Target, a DUF465 domain-containing protein from Rhizobiaceae (possibly one domain of it): MDLAKLRDNHQQKLNEYEHQLQHMEENETKHFRQEGGGPLADITEEIKAEYRRHIQTYAAIIAEIDAILGV

Starting binder, a 125-residue nanobody: QVQLVESGGGSVQAGGSLRLSCAASGTTSNIYSMGWFRQAPGKEREGVAALKVRSGSTYYADSVKGRFTVSLDNAKNTVYLQMNSLKPEDTALYYCAAGPYFRLGGGTNEYIQYWGQGTQVTVSA

Predicted structure:
């Protein structure tokens, strides 16, 4: 797999997480977790934070590849 | 946490030049793109110029190509916008932006980028 293809694969993953975050923001999507029959916990911000961490990880890899390729 | 502080705005006659600065402070280890946006009264914010921090590659809106130059001083974590041949239509509030990635055109994920408070540029005929 050449480096340009690897870069494109990571860009695609970044775009997918970005789209998921945009969808959550535009539709005010909420996420909940329930443990052992207890009350529902709103974990929406936790999920958004997880998506942002994924985006940051892919962005870091892409930035390194771009530096190697000179683009 | 990243803080962006713009400076260098002001008033100038058409044909003049200004140089904007944006100092980044805080935890900048995940900043791979930096750039400039602007917003004129009654208009949507638009991308002006950007660079990729690691490669040095630069990108410009068509309306400013050949007139504006974006550059970075890595030692100072400061991005600059040199604006030459200024026109009245360049009048706007100019914002510095920084984040893990950068898009000049189209919709953006503003929730994953840092923004300064803006510096005013006014170009009179």
């Amino acid at each position: 797999m050449d480096l340009a293809k690897l870069r494109d694969n990571h860009q695609q993953k970044l775009n997918e997480y970005e789209h998921q975050l945009q969808h959550m923001e535009e539709n005010e999507t909420k996420h909940f977790r329930q443990e052992g029959g207890g009350p529902l916990a709103d974990i929406t911000e936790e999920i958004k934070a997880e998506y942002r961490r994924h985006i940051q990880t892919y962005a870091a890899i892409i930035a390194e590849i771009d530096a190697i390729l000179g683009v | 946490q990243v803080q962006l502080v713009e400076s260098g705005g002001g008033s100038v006659q058409a044909g003049g030049s200004l140089r904007l600065s944006c100092a980044a402070s805080g935890t900048t280890s995940n900043i791979y793109s930096m750039g400039w946006f602007r917003q004129a009264p009654g208009k949507e914010r638009e991308g002006v110029a950007a660079l990729k921090v690691r490669s040095g590659s630069t990108y410009y809106a068509d309306s400013v190509k050949g007139r504006f130059t974006v550059s970075l001083d890595n030692a100072k974590n400061t991005v600059y916008l040199q604006m030459n041949s200024l026109k009245p239509e360049d009048t706007a509030l100019y914002y510095c932006a920084a984040g893990p990635y950068f898009r000049l055109g189209g919709g953006t994920n503003e929730y994953i980028q840092y923004w300064g408070q803006g510096t005013q540029v006014t170009v009179s005929a």

The site lay mostly on the target's helices, across R7 to E25 and R52 to A67, and extended to the loop residues G70 and V71. All structures and binding outcomes here were computed, and none was measured. Nanobody numbering is sequential and follows no antibody scheme.

In the starting model, the binder's CDR1 laid Y32 over target A59, A60 and A63. In CDR2, K52 paired with target D66, while S55 and S57 hydrogen-bonded to the backbone of target V71. CDR3 gathered around target E18 and reached across to target R52, I55 and Q56. Each trial made substitutions in the best binder so far, called the baseline.

Trial 1 combined R54G, Y101L and N109F, and underperformed the starting design in silico. Y101 had rested against target L14, E18 and I55 and hydrogen-bonded to E18, a bond that a leucine side chain cannot make. The other two positions had offered little contact. The variant could not be placed reliably, so the cause stayed uncertain.

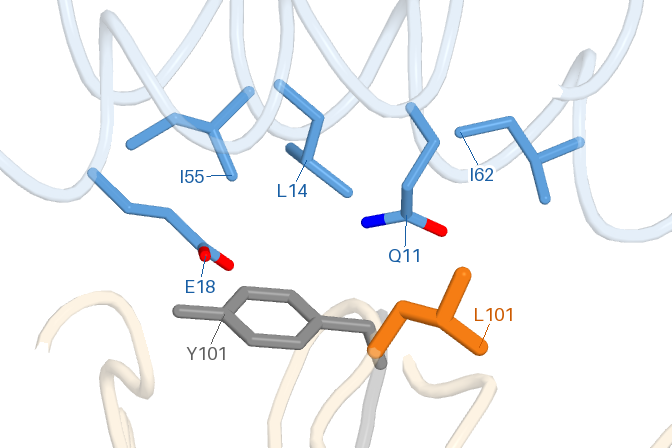
Y101L near target L14, E18 and I55, with the old side chain gray, the new one orange and target residues blue. The close-ups each come from a single predicted structure, whose polar contacts are dashed; the text counts only contacts that most of the models share.

In trial 2, Y32M, Y59Q and Y111M gave a predicted loss. Two interface rings went at once: Y32 from the target's alanine patch, and Y111 from beside target E25 and the E18 backbone. Binder Y59 had only grazed target V71. Flexible methionines may have replaced the rings poorly, though no dependable pose emerged to show it.

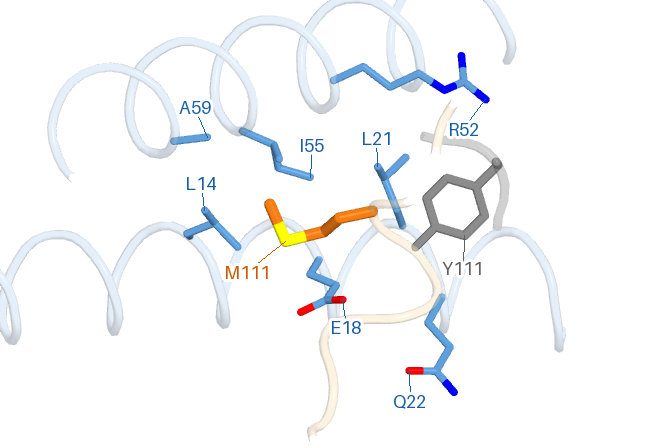
Y111M, overlaid on the earlier pose, with target E18, L21, Q22 and R52.

Trial 3, with S55T, R103D and Y111E, was predicted to be damaging. R103 had formed a salt bridge with target E18 and a hydrogen bond with target N15. The new contacts were unresolved, but two added carboxylates near target E18 and E25 plausibly brought repulsion. Any effect of T55 at the target's terminal loop could not be separated.

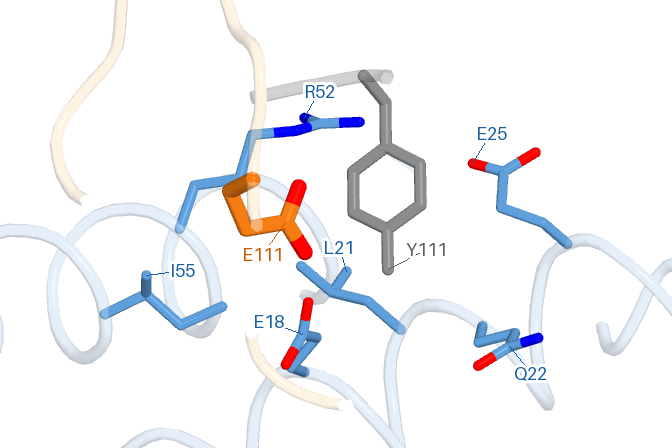
Y111E, overlaid on the earlier pose, with target E18, Q22 and E25.

Trial 4 paired S33A with I112T and outperformed the baseline in silico. Position 33 made no stable target contact in either form. I112 had leaned on target R52, whereas the smaller threonine only brushed target L21 and I55. Elsewhere, R103 gained packing against target E18, and Y111 against target Q22 and E26, suggesting that CDR3 had settled more closely. Both substitutions were carried forward.

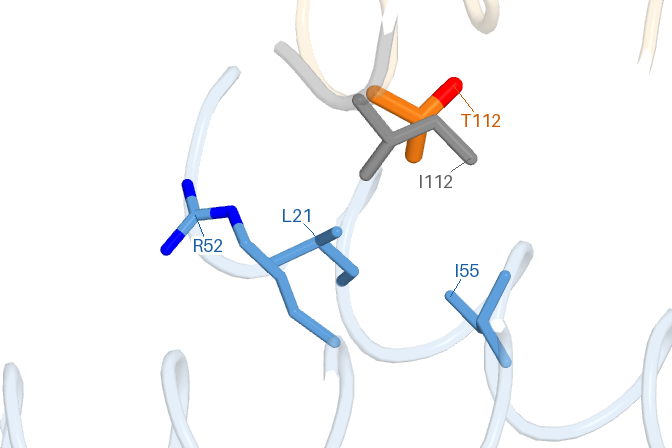
I112T with target L21, R52 and I55.

N30G, alone in trial 5, was predicted to be advantageous. The CDR1 asparagine had packed against and hydrogen-bonded to target Q56, and glycine bonded to the same residue through its backbone. Removing the side chain may have let the main chain approach more comfortably. G30 joined the baseline.

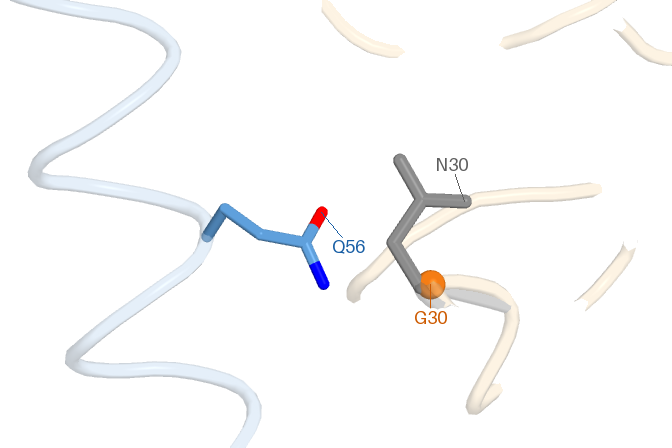
N30G with target Q56.

Trial 6 introduced Y32R, R54H and S55L, for a large predicted loss. In the baseline, Y32 covered the target's alanines, R54 now formed a salt bridge with target E64, and S55 bonded to the target V71 backbone. The variant had no trustworthy pose. A charge on the nonpolar patch, a lost ion pair and a missing hydroxyl could each have contributed.

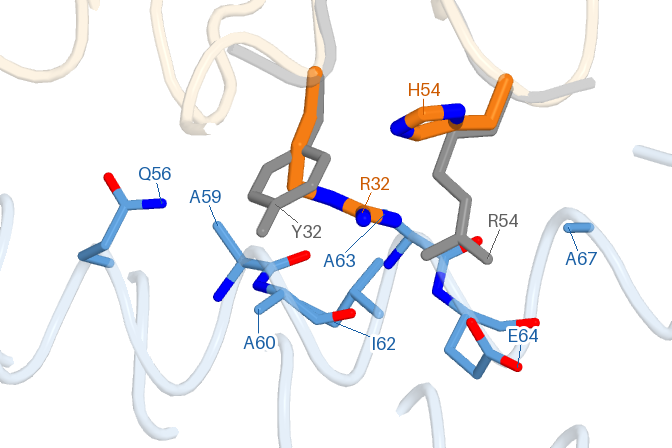
Y32R and R54H, overlaid on the earlier pose, with target A59, A60, A63 and E64.

Y101Q, T108D and Y111L, together in trial 7, were expected to enhance affinity. Q101 gave up the tyrosine's contacts with target E18 and I55, stayed against L14 and gained a hydrogen bond to Q11. Where T108 had skimmed target E18, D108 bonded through its backbone to target Q22. Y111 had contacted target L21, Q22, E25, E26 and R52, while L111 sat against target L14 and E18.

Neighbouring binder residues shifted too. P100 met target I55, E110 met target L21 while nearing the like-charged E25, and R103 lost its packing on target E18 but kept the salt bridge. This looked like a collective repositioning of CDR3, and all three substitutions were kept.

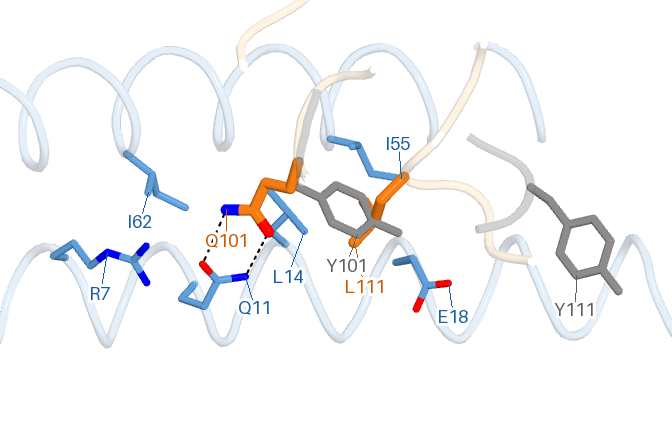
Y111L and Y101Q, with the old binder overlaid on the new pose, near target Q11, L14 and E18.

Trial 8 tested E110Y alone, which was predicted to be severely damaging. The glutamate had lain against target L21 and Q22, close to E25. Although tyrosine removed that apparent charge conflict, the binder no longer found a convincing pose. The ring may have been too bulky for this arrangement of CDR3.

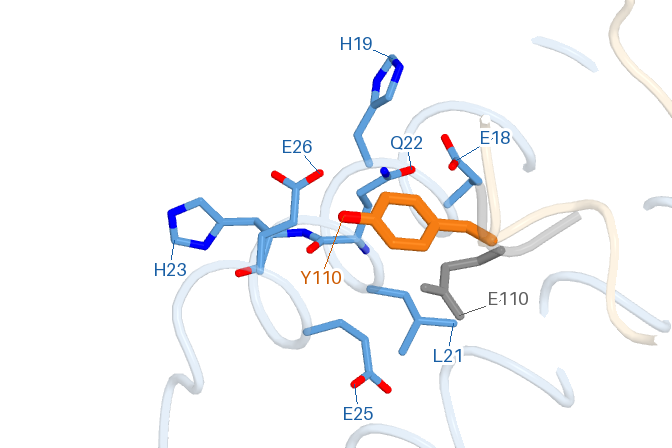
E110Y, overlaid on the earlier pose, with target L21, Q22 and E25.

In trial 9, Y32F, R54Y and P100L underperformed badly in silico. R54 had touched target A63 and paired with E64, and P100 had rested on target I55. Phenylalanine retained a ring for the alanine patch, but the arginine's charge and the proline's rigidity were gone. Without a reliable model of the complex, their shares remained unknown.

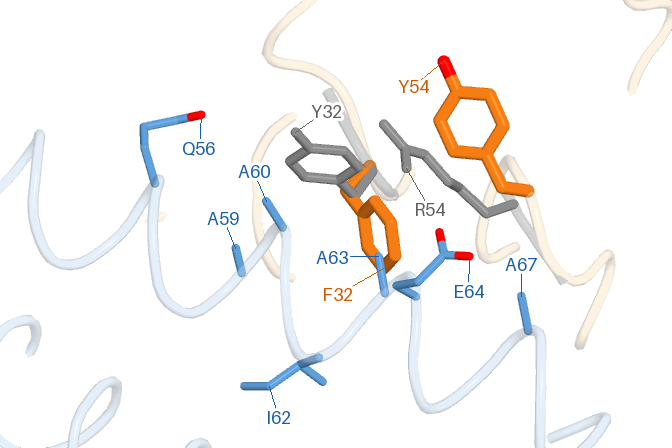
Y32F and R54Y, overlaid on the earlier pose, with target A59, A60, A63 and E64.

Trial 10 brought G30N, P100L and N109F, and a steep predicted loss. It reversed the favorable glycine substitution beside target Q56, replaced the proline on target I55, and put a ring where N109 had only lightly met target E18 and Q22. New contacts could not be assigned, though altered loop shapes were a possible cause.

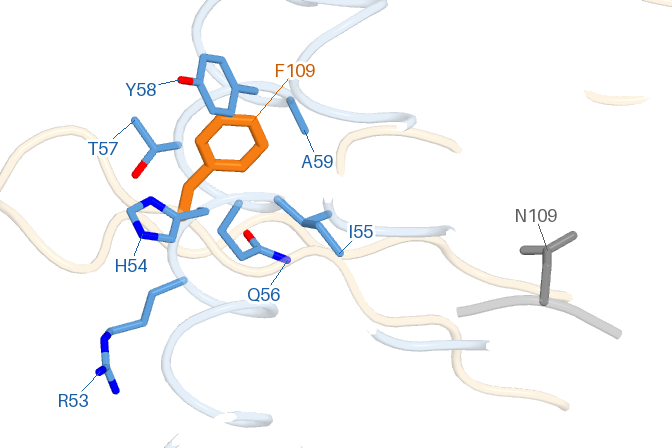
N109F, overlaid on the earlier pose, with target I55, Q56 and A59.

Y32F, P100A and Q113Y in trial 11 were expected to reduce affinity sharply. Q113 had made only marginal contact with target Q56, while Y32 and P100 covered the target's alanines and I55. The variant's placement was uncertain. Both larger and smaller replacements for P100 had now accompanied losses, hinting that its backbone constraint mattered, although it was never changed alone.

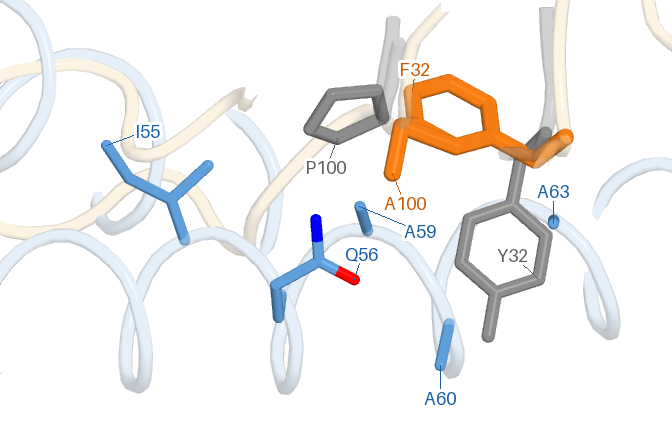
Y32F and P100A, overlaid on the earlier pose, with target I55, A59, A60 and A63.

Trial 12 combined S55M and E110K and fell far below the baseline in silico. M55 packed against target A67, G70 and V71, but the hydrogen bonds from both S55 and S57 to the V71 backbone disappeared. K110 lost the glutamate's contacts with target L21 and Q22 and formed no lasting pair with E25. Added nonpolar contact and a nominally complementary charge apparently did not repay those losses.

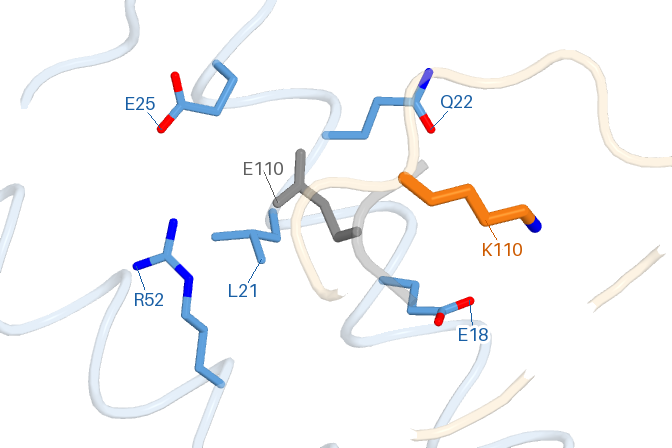
E110K with target L21, Q22 and E25.

For trial 13, G30N and Y32V were predicted to be strongly damaging. G30 had bonded to target Q56, next to the alanines beneath Y32. No credible pose was obtained, but a short, branched valine would probably cover that shallow surface less well than a ring, adding to the cost of restoring asparagine.

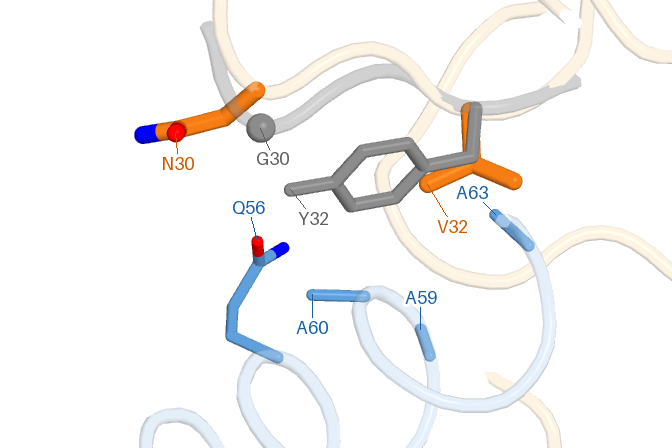
Y32V and G30N, overlaid on the earlier pose, with target Q56, A59, A60 and A63.

Trial 14, comprising K52A, D108Q and L111Y, produced a large predicted loss. Binder K52 had formed a salt bridge with target D66 despite lying near target R7. D108 had bonded to target Q22, and L111 had fitted against target L14 and E18. Disturbing CDR2 and CDR3 together may explain why the variant had no well-defined position.

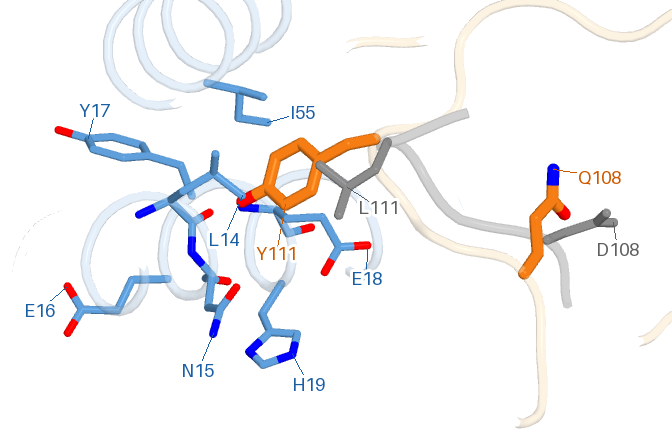
L111Y and D108Q, overlaid on the earlier pose, with target L14, N15 and E18.

With K52N and Q101W, trial 15 greatly underperformed in silico. Asparagine could not reproduce the lysine's ion pair with target D66, and tryptophan put a bulky ring where glutamine had bonded to target Q11 and touched L14. Either could have been responsible, and the modelled complex was too uncertain to distinguish them.

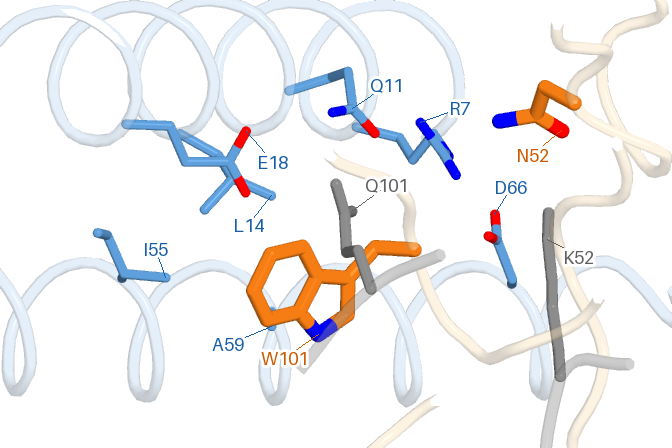
Q101W and K52N with target R7, Q11, L14 and D66.

The single substitution R103N in trial 16 was expected to reduce affinity. Arginine had reached both target N15 and E18, whereas the shorter, neutral asparagine held no consistent contact. Binder D108 also came close to the like-charged target E18. The arginine therefore seemed to supply both reach and charge balance in an acidic neighbourhood.

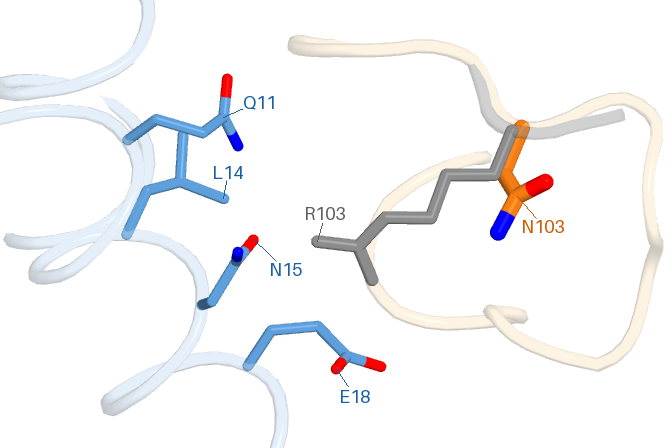
R103N with target N15 and E18.

Trial 17 joined S55M, S57W and N109R, with a heavy predicted loss. Both serines had hydrogen-bonded to the target V71 backbone, and N109 had been peripheral to target E18 and Q22. The new geometry was unresolved, but exchanging two small hydroxyl side chains for large ones probably disrupted the fit at the target's terminus.

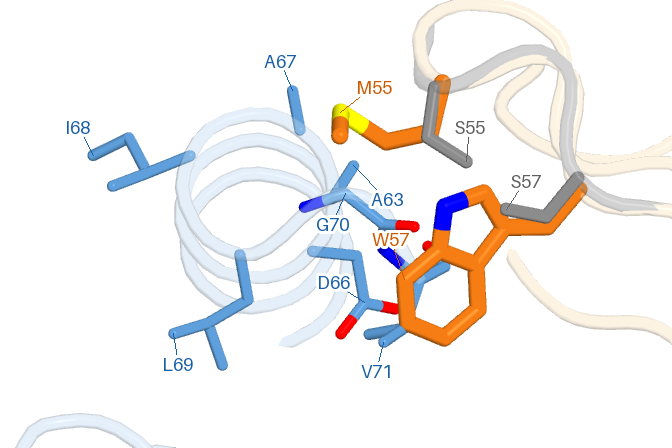
S55M and S57W, overlaid on the earlier pose, with target A67, G70 and V71.

In trial 18, G30N, R103P and L111Y were predicted to be highly damaging. N30 touched target Q56 without the glycine's backbone bond, and P103 lost the links to target N15 and E18. Y111 left target L14 and E18 for Q22, E25, E26 and R52, while binder E110 drew away from target L21 and E25. New contacts from binder N109 and T112 to target E18 seemingly did not compensate.

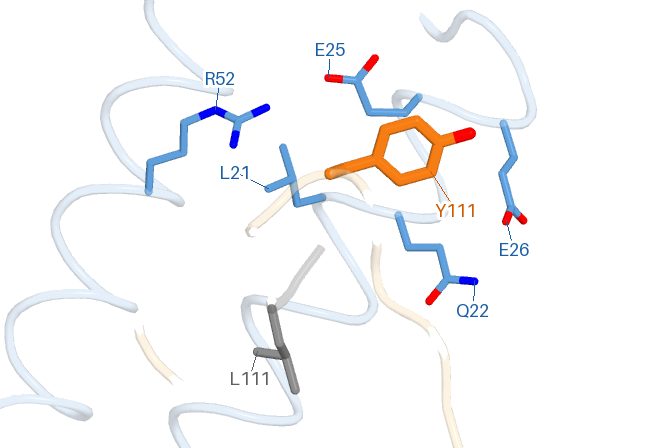
L111Y, with the old binder overlaid on the new pose, near target Q22, E25, E26 and R52.

The best design overall came from trial 7 and carried N30G, S33A, Y101Q, T108D, Y111L and I112T. It far outperformed the start in silico, although its interface was predicted with only moderate confidence.

Final binder: QVQLVESGGGSVQAGGSLRLSCAASGTTSGIYAMGWFRQAPGKEREGVAALKVRSGSTYYADSVKGRFTVSLDNAKNTVYLQMNSLKPEDTALYYCAAGPQFRLGGGDNELTQYWGQGTQVTVSA

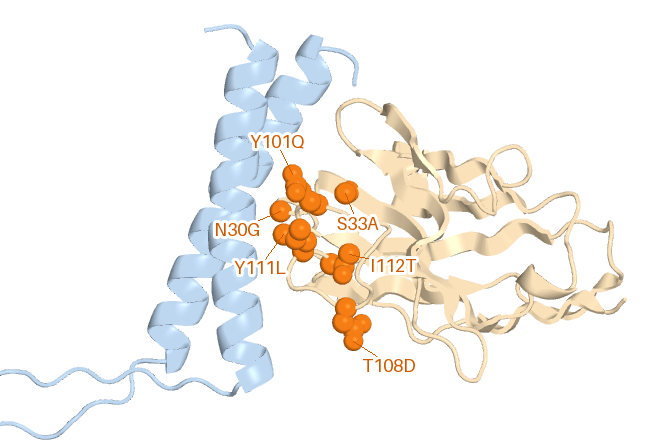
The final complex, with the target pale blue, the binder pale orange and side chains that differ from the start as orange spheres.

In CDR1, the predictions favored glycine at position 30 beside target Q56 and tyrosine at 32 over target A59, A60 and A63. In CDR2, they favored positive side chains at 52 and 54 for target D66 and E64, and small hydroxyl side chains at 55 and 57 for the target V71 backbone. The preferred CDR3 set P100 against target I55, a polar Q101 by target Q11 and a long, cationic R103 at target N15 and E18. It also placed the D108 backbone at target Q22, E110 along target L21 and Q22, and an aliphatic L111 on target L14 and E18.

Only binder positions 30, 103 and 110 were tested singly, so the other preferences rested on combined substitutions and modelled contacts. Within that limit, the predictions argued against removing the salt bridges, enlarging the serines, replacing Y32 or P100, and putting aromatic bulk into the repositioned CDR3. They also argued against replacing a well-packed residue such as E110 merely because a like charge lay nearby.